The target is the antibiotic biosynthesis monooxygenase domain protein from Leadbettera azotonutricia.

Target sequence: MKPCSCLLYLFSMLIRYNTAITLIRKDYMVKVIATNYLNPDKAKDAEPIFRELIAATRKEKGCIEYRLFKKNGEPGVYVFIEEWESQPILDKHMASEHFTRLIPQIDKFKIKDMGVQILEEFK

Starting nanobody: EVQLQASGGGFVQPGGSLRLSCAASGYTSSVYVIGWFRQAPGKEREFVSAIISYWRTTTYYADSVKGRFTISRDNSKNTVYLQMNSLRAEDTATYYCAPAVGKDADDLISRSGYWGQGTQVTVSS

The predicted pose of the binder on its target:
């Protein structure tokens, strides 16, 4: 049985993190805040592309949350609030067909580098 | 449209090392996943390695090359490298680089059907 592809996918990395018979050390949920800075005069033209990205991304296995917000008072600033089951799952998202096709189209509207924050839930 | 060109192939003895380069021509900031693939005569083209380069970098390797090959990207030169160490006769093939995409959770394939000319690697005593 293949309990999950993560065990087969990163076998060599599991050996490094397997300090006491533990199998996986990167199974924490990943919370992402991704801030996109678009040209305010053209940002509305990117919105259909964002909608397609969101719809496809929400169908991905392991996508817990994927929502886009317009930042009040800051035209052209769009903020993704994302949650993924694990870091390997998020990495697969960034290699997905919809991501690799749609993100370059959105990047044409950007006026500066995206801001990315990776968060851990306070428990 | 971005075109990727593989180079740096050559002849090398078993156990030797070689570094391949994948250089982009045209507009390059939009290619976030680049893969290396190879094809030996009479065999199907197979995945070798891939690098995801967006806000973080993640690398993937076929089981047959893990521990011997290292993929990297130099953003200042907009070039992806494949460092091949401990080369074996079975690594003999034409090597191609191409934009890649995940077919499913664990598989990466070429995004397009176009491969360019590739670069020949021959491992022979």
């Amino acid at each position: 049985m293949k309990p999950c592809s993560c065990l087969l996918y990163l076998f060599s990395m599991l050996i490094r993190y397997n300090t006491a018979i533990t199998l996986i050390r990167k199974d924490y949920m990943v919370k992402v805040i991704a801030t996109n800075y678009l040209n305010p005069d053209k940002a509305k033209d990117a919105e259909p592309i964002f909608r397609e990205l969101i719809a496809a991304t929400r169908k991905e296995k392991g996508c817990i949350e994927y929502r886009l917000f317009k930042k009040n008072g800051e035209p052209g600033v769009y903020v993704f609030i994302e949650e993924w089951e694990s870091q390997p799952i998020l990495d697969k998202h960034m290699a997905s067909e919809h991501f690799t096709r749609l993100i370059p189209q959105i990047d044409k509207f950007k006026i500066k580098d995206m801001g990315v924050q990776i968060l851990e839930e306070f428990k | 449209e971005v075109q990727l060109q593989a180079s740096g192939g050559g002849f090398v003895q078993p156990g030797g090392s070689l570094r391949l380069s994948c250089a982009a021509s045209g507009y390059t900031s939009s290619v976030y996943v680049i893969g290396w693939f190879r094809q030996a005569p009479g065999k199907e083209r197979e995945f070798v390695s891939a690098i995801i380069s967006y806000w973080r970098t993640t690398t993937y390797y076929a089981d047959s090359v893990k521990g011997r090959f290292t993929i990297s990207r130099d953003n200042s030169k907009n070039t992806v490298y494949l460092q091949m160490n401990s080369l074996r006769a079975e690594d003999t093939a034409t090597y191609y680089c191409a934009p890649a995409v995940g077919k499913d959770a664990d598989d990466l394939i070429s995004r397009s059907g176009y491969w360019g000319q590739g670069t020949q690697v021959t491992v022979s005593s």

Every structure and outcome here is a computed prediction, with no experimental measurement behind it.

The first round changes binder Tyr32 to His, with residues numbered sequentially along each chain. This CDR1 tyrosine rests against target Ile103 and Pro104 and hydrogen-bonds to Asp107. The binder's predicted grip stays about as it was. Histidine keeps the packing but not the hydrogen bond, which suggests that the bond adds little. The starting nanobody remains the working design.

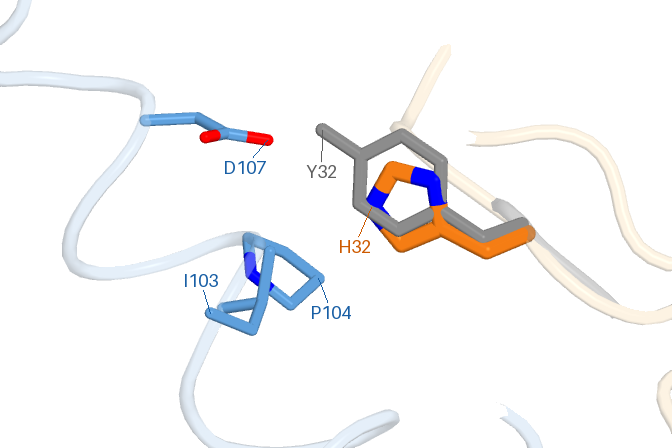
Binder Tyr32 to His, with the old side chain in gray, the new one in orange, and target Ile103, Pro104 and Asp107 in blue. These views use one predicted model apiece and draw its polar contacts as dashes; the discussion ignores those that don't recur across predictions.

The same Tyr32, beside target Ile103, Pro104 and Asp107, next goes to Trp. This variant is modelled to bind no differently and is set aside. Tryptophan trades the Asp107 bond for one to the target's Met94 backbone and extends its packing to Phe99 and Thr100. Different rings apparently serve about equally well here.

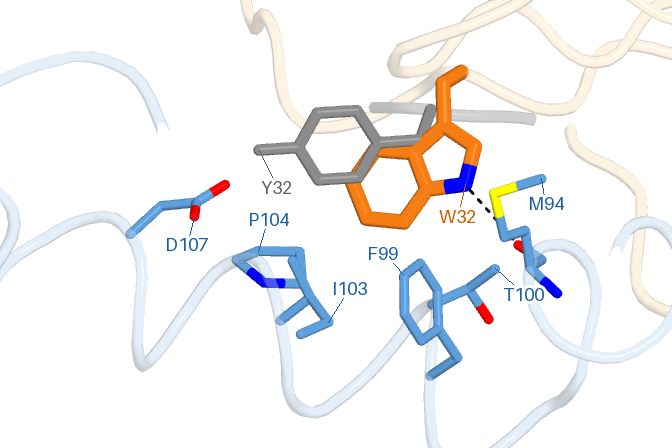
Binder Tyr32 to Trp, with target Met94, Phe99, Thr100, Ile103, Pro104 and Asp107.

Round three changes Gly102 to Phe in CDR3, where the glycine makes a backbone-to-backbone hydrogen bond with target Ala95. The change is expected to strengthen the complex greatly, and it enters the working design. Phenylalanine preserves that bond and lays its ring against target Lys92 and Ala95, probably burying surface that glycine leaves uncovered. Meanwhile, binder Arg111 loses its bond to the target's Thr100 backbone and now lies near target Arg101.

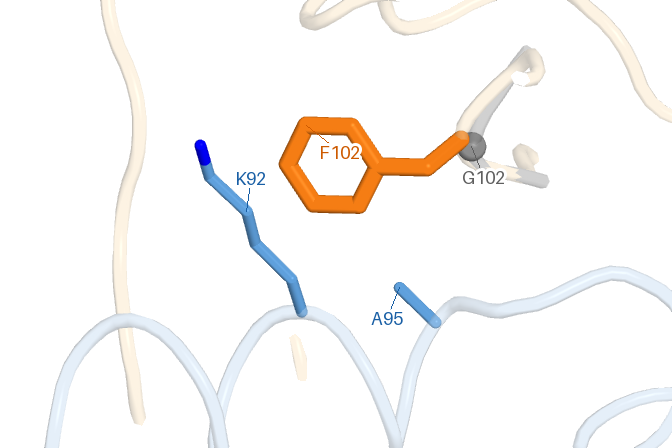
Binder Gly102 to Phe, with target Lys92 and Ala95.

Round four changes Arg111 to Lys. This CDR3 arginine hydrogen-bonds to target Thr100 and the Glu97 backbone, and leans on Thr100 and the similarly charged Arg101. Predicted binding is about the same, so arginine stays. Lysine retains only a hydrogen bond to Thr100, and relief from charge repulsion may offset the lost contacts.

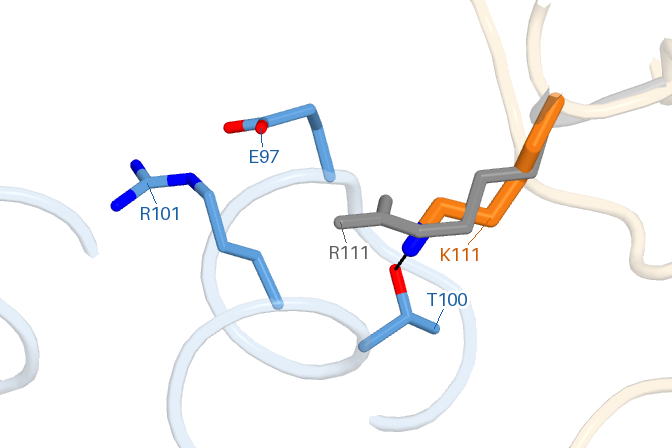
Binder Arg111 to Lys, with target Glu97, Thr100 and Arg101.

The binder is next altered by Leu108 to Phe, at a CDR3 position with no lasting target contact. Its predicted grip tightens, and Phe108 is carried forward. The ring only grazes target Ala95, while binder Thr58 loses its hydrogen bond to target Asp91. These contacts do not readily explain the gain.

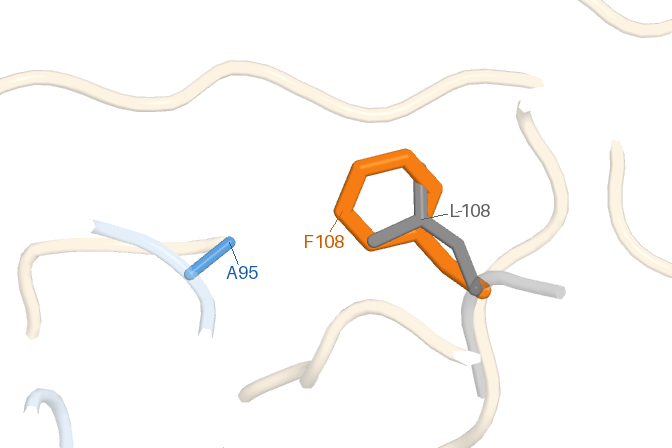
Binder Leu108 to Phe, with target Ala95.

Round six changes Ser30 to Thr in CDR1, where serine just brushes target Pro104. The variant is computed to bind no differently and is not kept. Threonine makes the same glancing contact, probably too marginal to matter. Binder Thr58 regains its bond to target Asp91, without evident benefit.

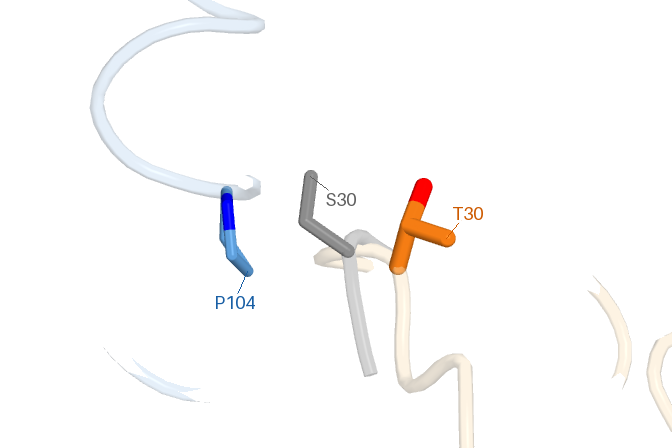
Binder Ser30 to Thr, with target Pro104.

Round seven returns to Arg111 to Lys, now with Phe108 present. The arginine has a salt bridge to target Glu97 in addition to its earlier contacts with Glu97, Thr100 and Arg101. The change is expected to leave the complex about as stable, and the working design stands. Lysine packs against Thr100 and hydrogen-bonds to it, backbone included, and binder Thr58 again bonds to target Asp91. Losing the attraction to Glu97 may be balanced by escaping Arg101.

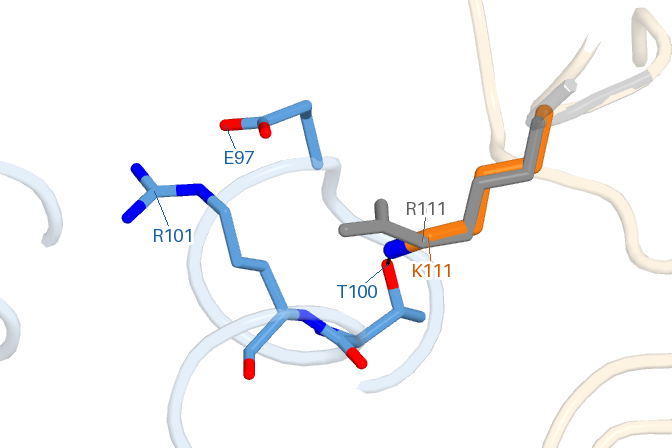
Binder Arg111 to Lys, shown beside target Glu97, Thr100 and Arg101.

Round eight changes Arg111 to Gln, removing the charge that faces target Glu97, Thr100 and Arg101. This makes no real difference to predicted binding, and arginine is retained. Glutamine keeps only a hydrogen bond to Thr100. All three side chains share that contact, so a positive charge seems unnecessary here.

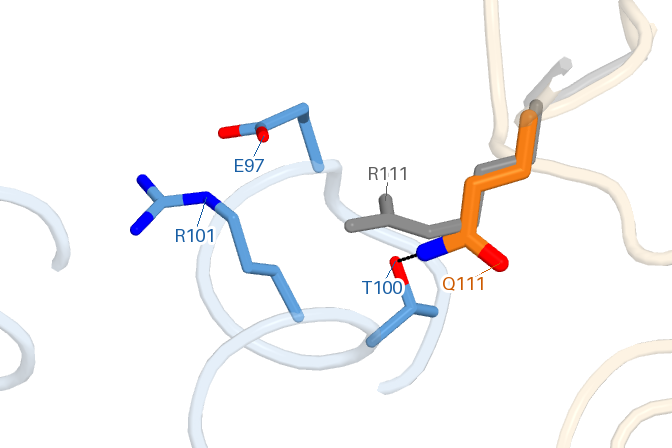
Binder Arg111 to Gln, with target Glu97, Thr100 and Arg101.

The binder is then altered by Val101 to Glu in CDR3, where valine lies against target Ser96, Glu97 and Thr100. Its modelled grip holds steady, and the change is dropped. Glutamate touches only Glu97, and binder Arg111 is no longer close to the charge of target Arg101. Either these effects cancel or the valine's packing contributes little.

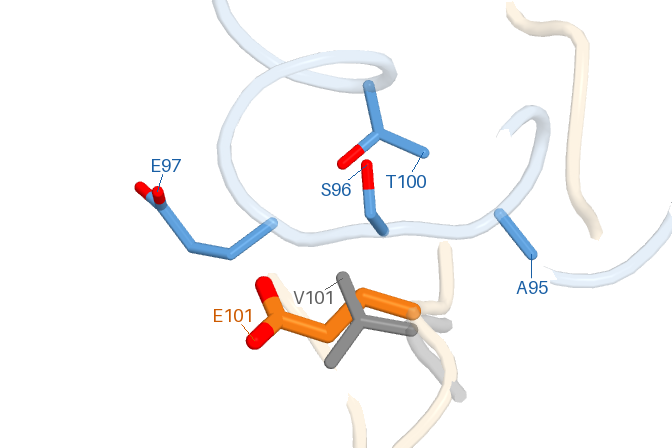
Binder Val101 to Glu, with target Ala95, Ser96, Glu97 and Thr100.

Round ten changes Phe102 to Tyr. The phenylalanine covers target Lys92 and Ala95 and has a backbone bond to Ala95. The variant is predicted to bind about equally well, so Phe102 stays. Tyrosine reproduces those contacts, and binder Thr58 recovers its bond to target Asp91. The ring seems to be what counts, with the hydroxyl merely tolerated.

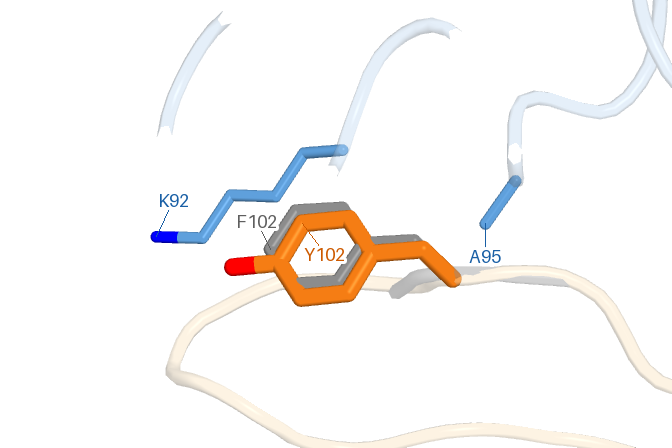
Binder Phe102 to Tyr, with target Lys92 and Ala95.

Round eleven changes Thr58 to Val in CDR2. In the working design, this threonine touches target Asp91 without hydrogen-bonding to it. The change is expected to strengthen the complex and is adopted. Valine still sits against Asp91, while binder Val101 loses contact with target Ser96. Valine has nearly the shape of threonine, with a methyl in place of the hydroxyl, so it may avoid the cost of partly burying a polar group that has no target partner.

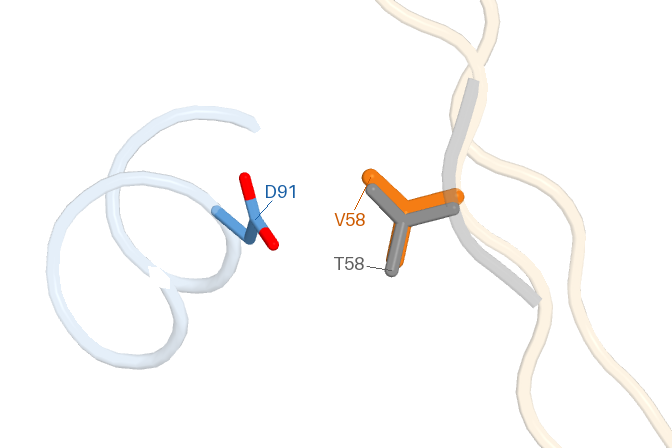
Binder Thr58 to Val, with target Asp91.

Round twelve changes Arg56 to Leu. This CDR2 arginine lies against target Gln87 and forms a salt bridge with Asp91. Predicted binding becomes weaker, so arginine stays. Leucine gives up these contacts and meets target Met94, which binder Ile52 no longer touches. The missing charge pair with Asp91 is the likely cause.

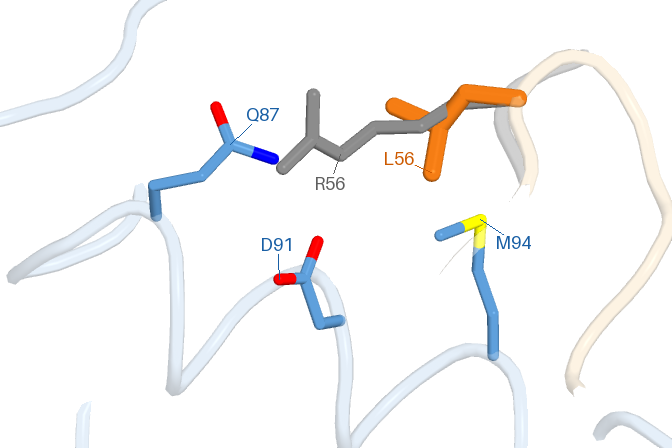
Binder Arg56 to Leu, with target Gln87, Asp91 and Met94.

Next the binder is altered by Ser30 to Met, at the position that skims target Pro104. Its computed grip is much as before, and serine remains. Even this longer side chain makes only a faint contact with Pro104, as might be expected at the rim of an interface. Binder Ile52 also parts from target Met94, and binder Tyr54 loses its hydrogen bond to target Lys110, at no apparent cost.

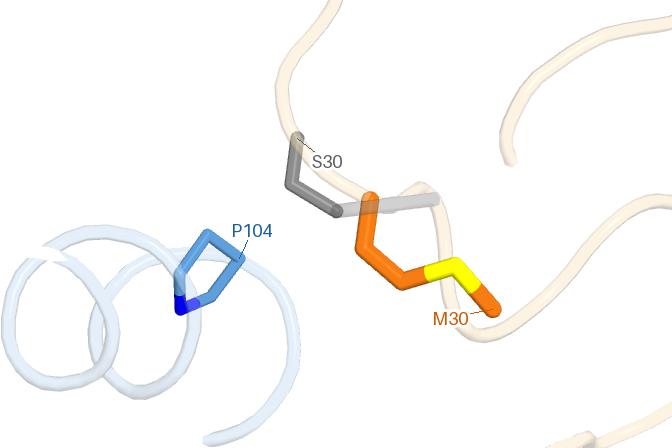
Binder Ser30 to Met, with target Pro104.

Round fourteen changes Arg56 to Lys, again replacing the partner of target Gln87 and Asp91. The variant is modelled to bind no differently and is not adopted. Lysine keeps the Asp91 salt bridge and touches Met94 instead of Gln87. Nearby, binder Tyr54 gains a hydrogen bond to target Asp107, and binder Trp55 loses contact with target Leu90. Taken with the leucine result, this suggests that position 56 mainly needs a positive charge.

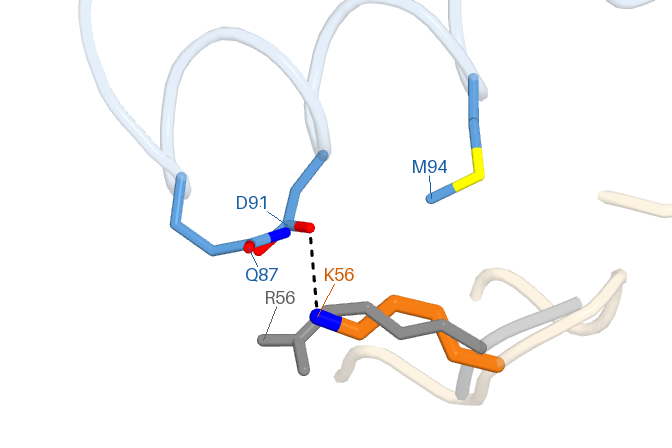
Binder Arg56 to Lys, with target Gln87, Asp91 and Met94.

Round fifteen changes Val58 to Gln, where valine rests on target Asp91. The change is expected to weaken the complex and is discarded. Glutamine also rests on Asp91, so the contacts alone do not explain the loss. A compact, nonpolar side chain may suit this spot better than either polar threonine or the longer, more flexible glutamine.

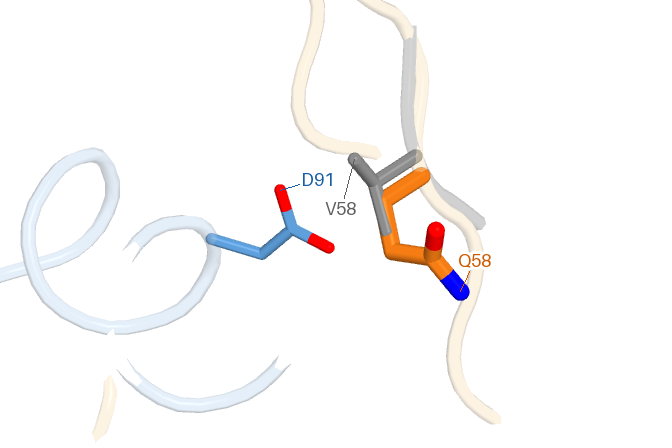
Binder Val58 to Gln, with target Asp91.

Round sixteen revisits Phe102 to Tyr, the ring over target Lys92 and Ala95, now with Val58 present. Predicted binding is again no different, and Phe102 is kept. Tyrosine preserves the packing and the backbone bond to Ala95, supporting the idea that either ring does the job.

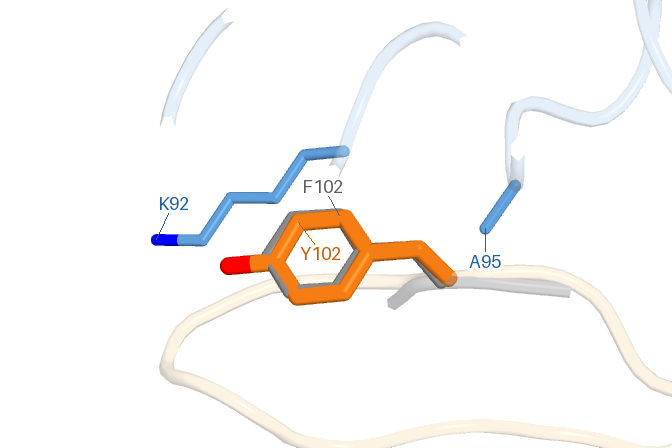
Binder Phe102 to Tyr, shown beside target Lys92 and Ala95.

The binder is then altered by Val33 to Ile in CDR1, where valine nestles against target Ala95 and Thr100. Its predicted grip loosens sharply, and valine stays. Isoleucine touches the same residues, but binder Ile52 loses target Met94, and binder Arg111 loses its salt bridge and hydrogen bond to target Glu97. The site is probably so snug that one extra carbon disturbs the surrounding interface.

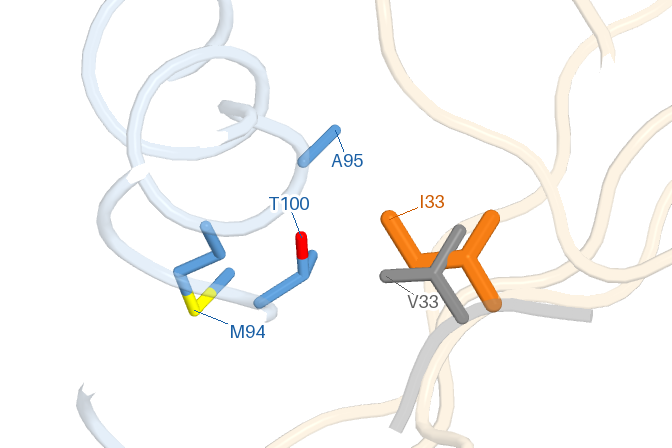
Binder Val33 to Ile, with target Met94, Ala95 and Thr100.

Round eighteen changes Trp55 to Tyr in CDR2. The tryptophan sits in a hydrophobic patch formed by target Leu90, Met94, Met114, Val116 and Ile118. The change is expected to leave the strength of the complex about the same, so Trp55 remains. Tyrosine loses Ile118 but reaches the target's Val32, Ala34 and Glu82, hydrogen-bonding to Glu82, while binder Tyr54 loses contact with target Met94. The gains and losses plausibly balance.

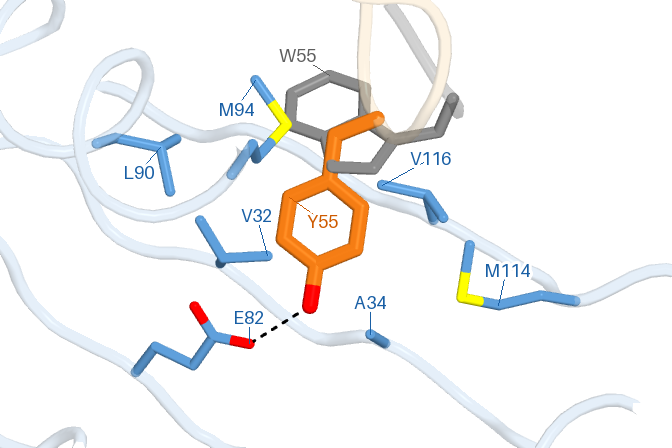
Binder Trp55 to Tyr, with target Val32, Ala34, Glu82, Leu90, Met94, Met114 and Val116.

The best design overall carries Gly102 to Phe, Leu108 to Phe and Thr58 to Val. It is predicted to bind far better than the starting nanobody, and its interface is modelled with confidence.

Final sequence: EVQLQASGGGFVQPGGSLRLSCAASGYTSSVYVIGWFRQAPGKEREFVSAIISYWRTVTYYADSVKGRFTISRDNSKNTVYLQMNSLRAEDTATYYCAPAVFKDADDFISRSGYWGQGTQVTVSS

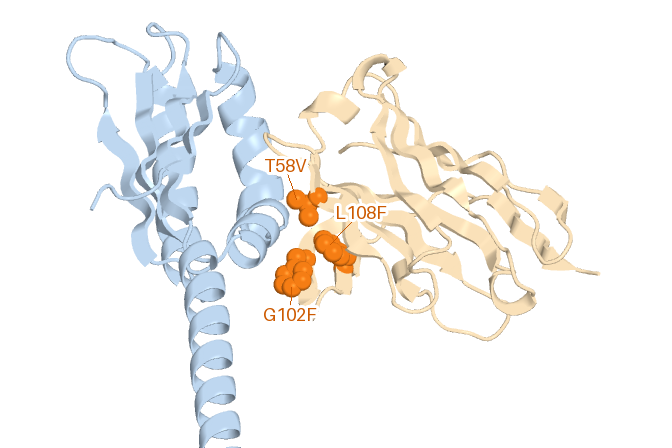
The whole final complex, with the target in pale blue, the binder in pale orange, and the side chains that differ from the start as orange spheres.

Against this target, the predictions favor a binder that fits closely around the helical surface from Asp91 to Ala95. The largest gain comes from an aromatic ring at binder position 102, where Phe or Tyr covers target Lys92 and Ala95 and keeps the backbone hydrogen bond. Phe is also preferred to Leu at binder position 108, and it rests against target Ala95 in the final complex. Facing target Asp91, the predictions favor Arg or Lys at binder position 56 and a compact, nonpolar Val at 58. Binder position 33 does better with Val than with Ile against target Ala95 and Thr100.

Aromatic residues supply much of the remaining contact: Trp or Tyr at binder position 55 on the hydrophobic patch, and Tyr, His or Trp at 32 over target Ile103 and Pro104. Binder Ile52, Tyr54 and Asp106 also touch the target, but their importance is untested. Binder positions 30, 101 and 111 tolerate the alternatives tried without gaining from them. The predictions argue against removing the positive charge at binder position 56, placing a long polar side chain at 58 and, above all, adding bulk at 33.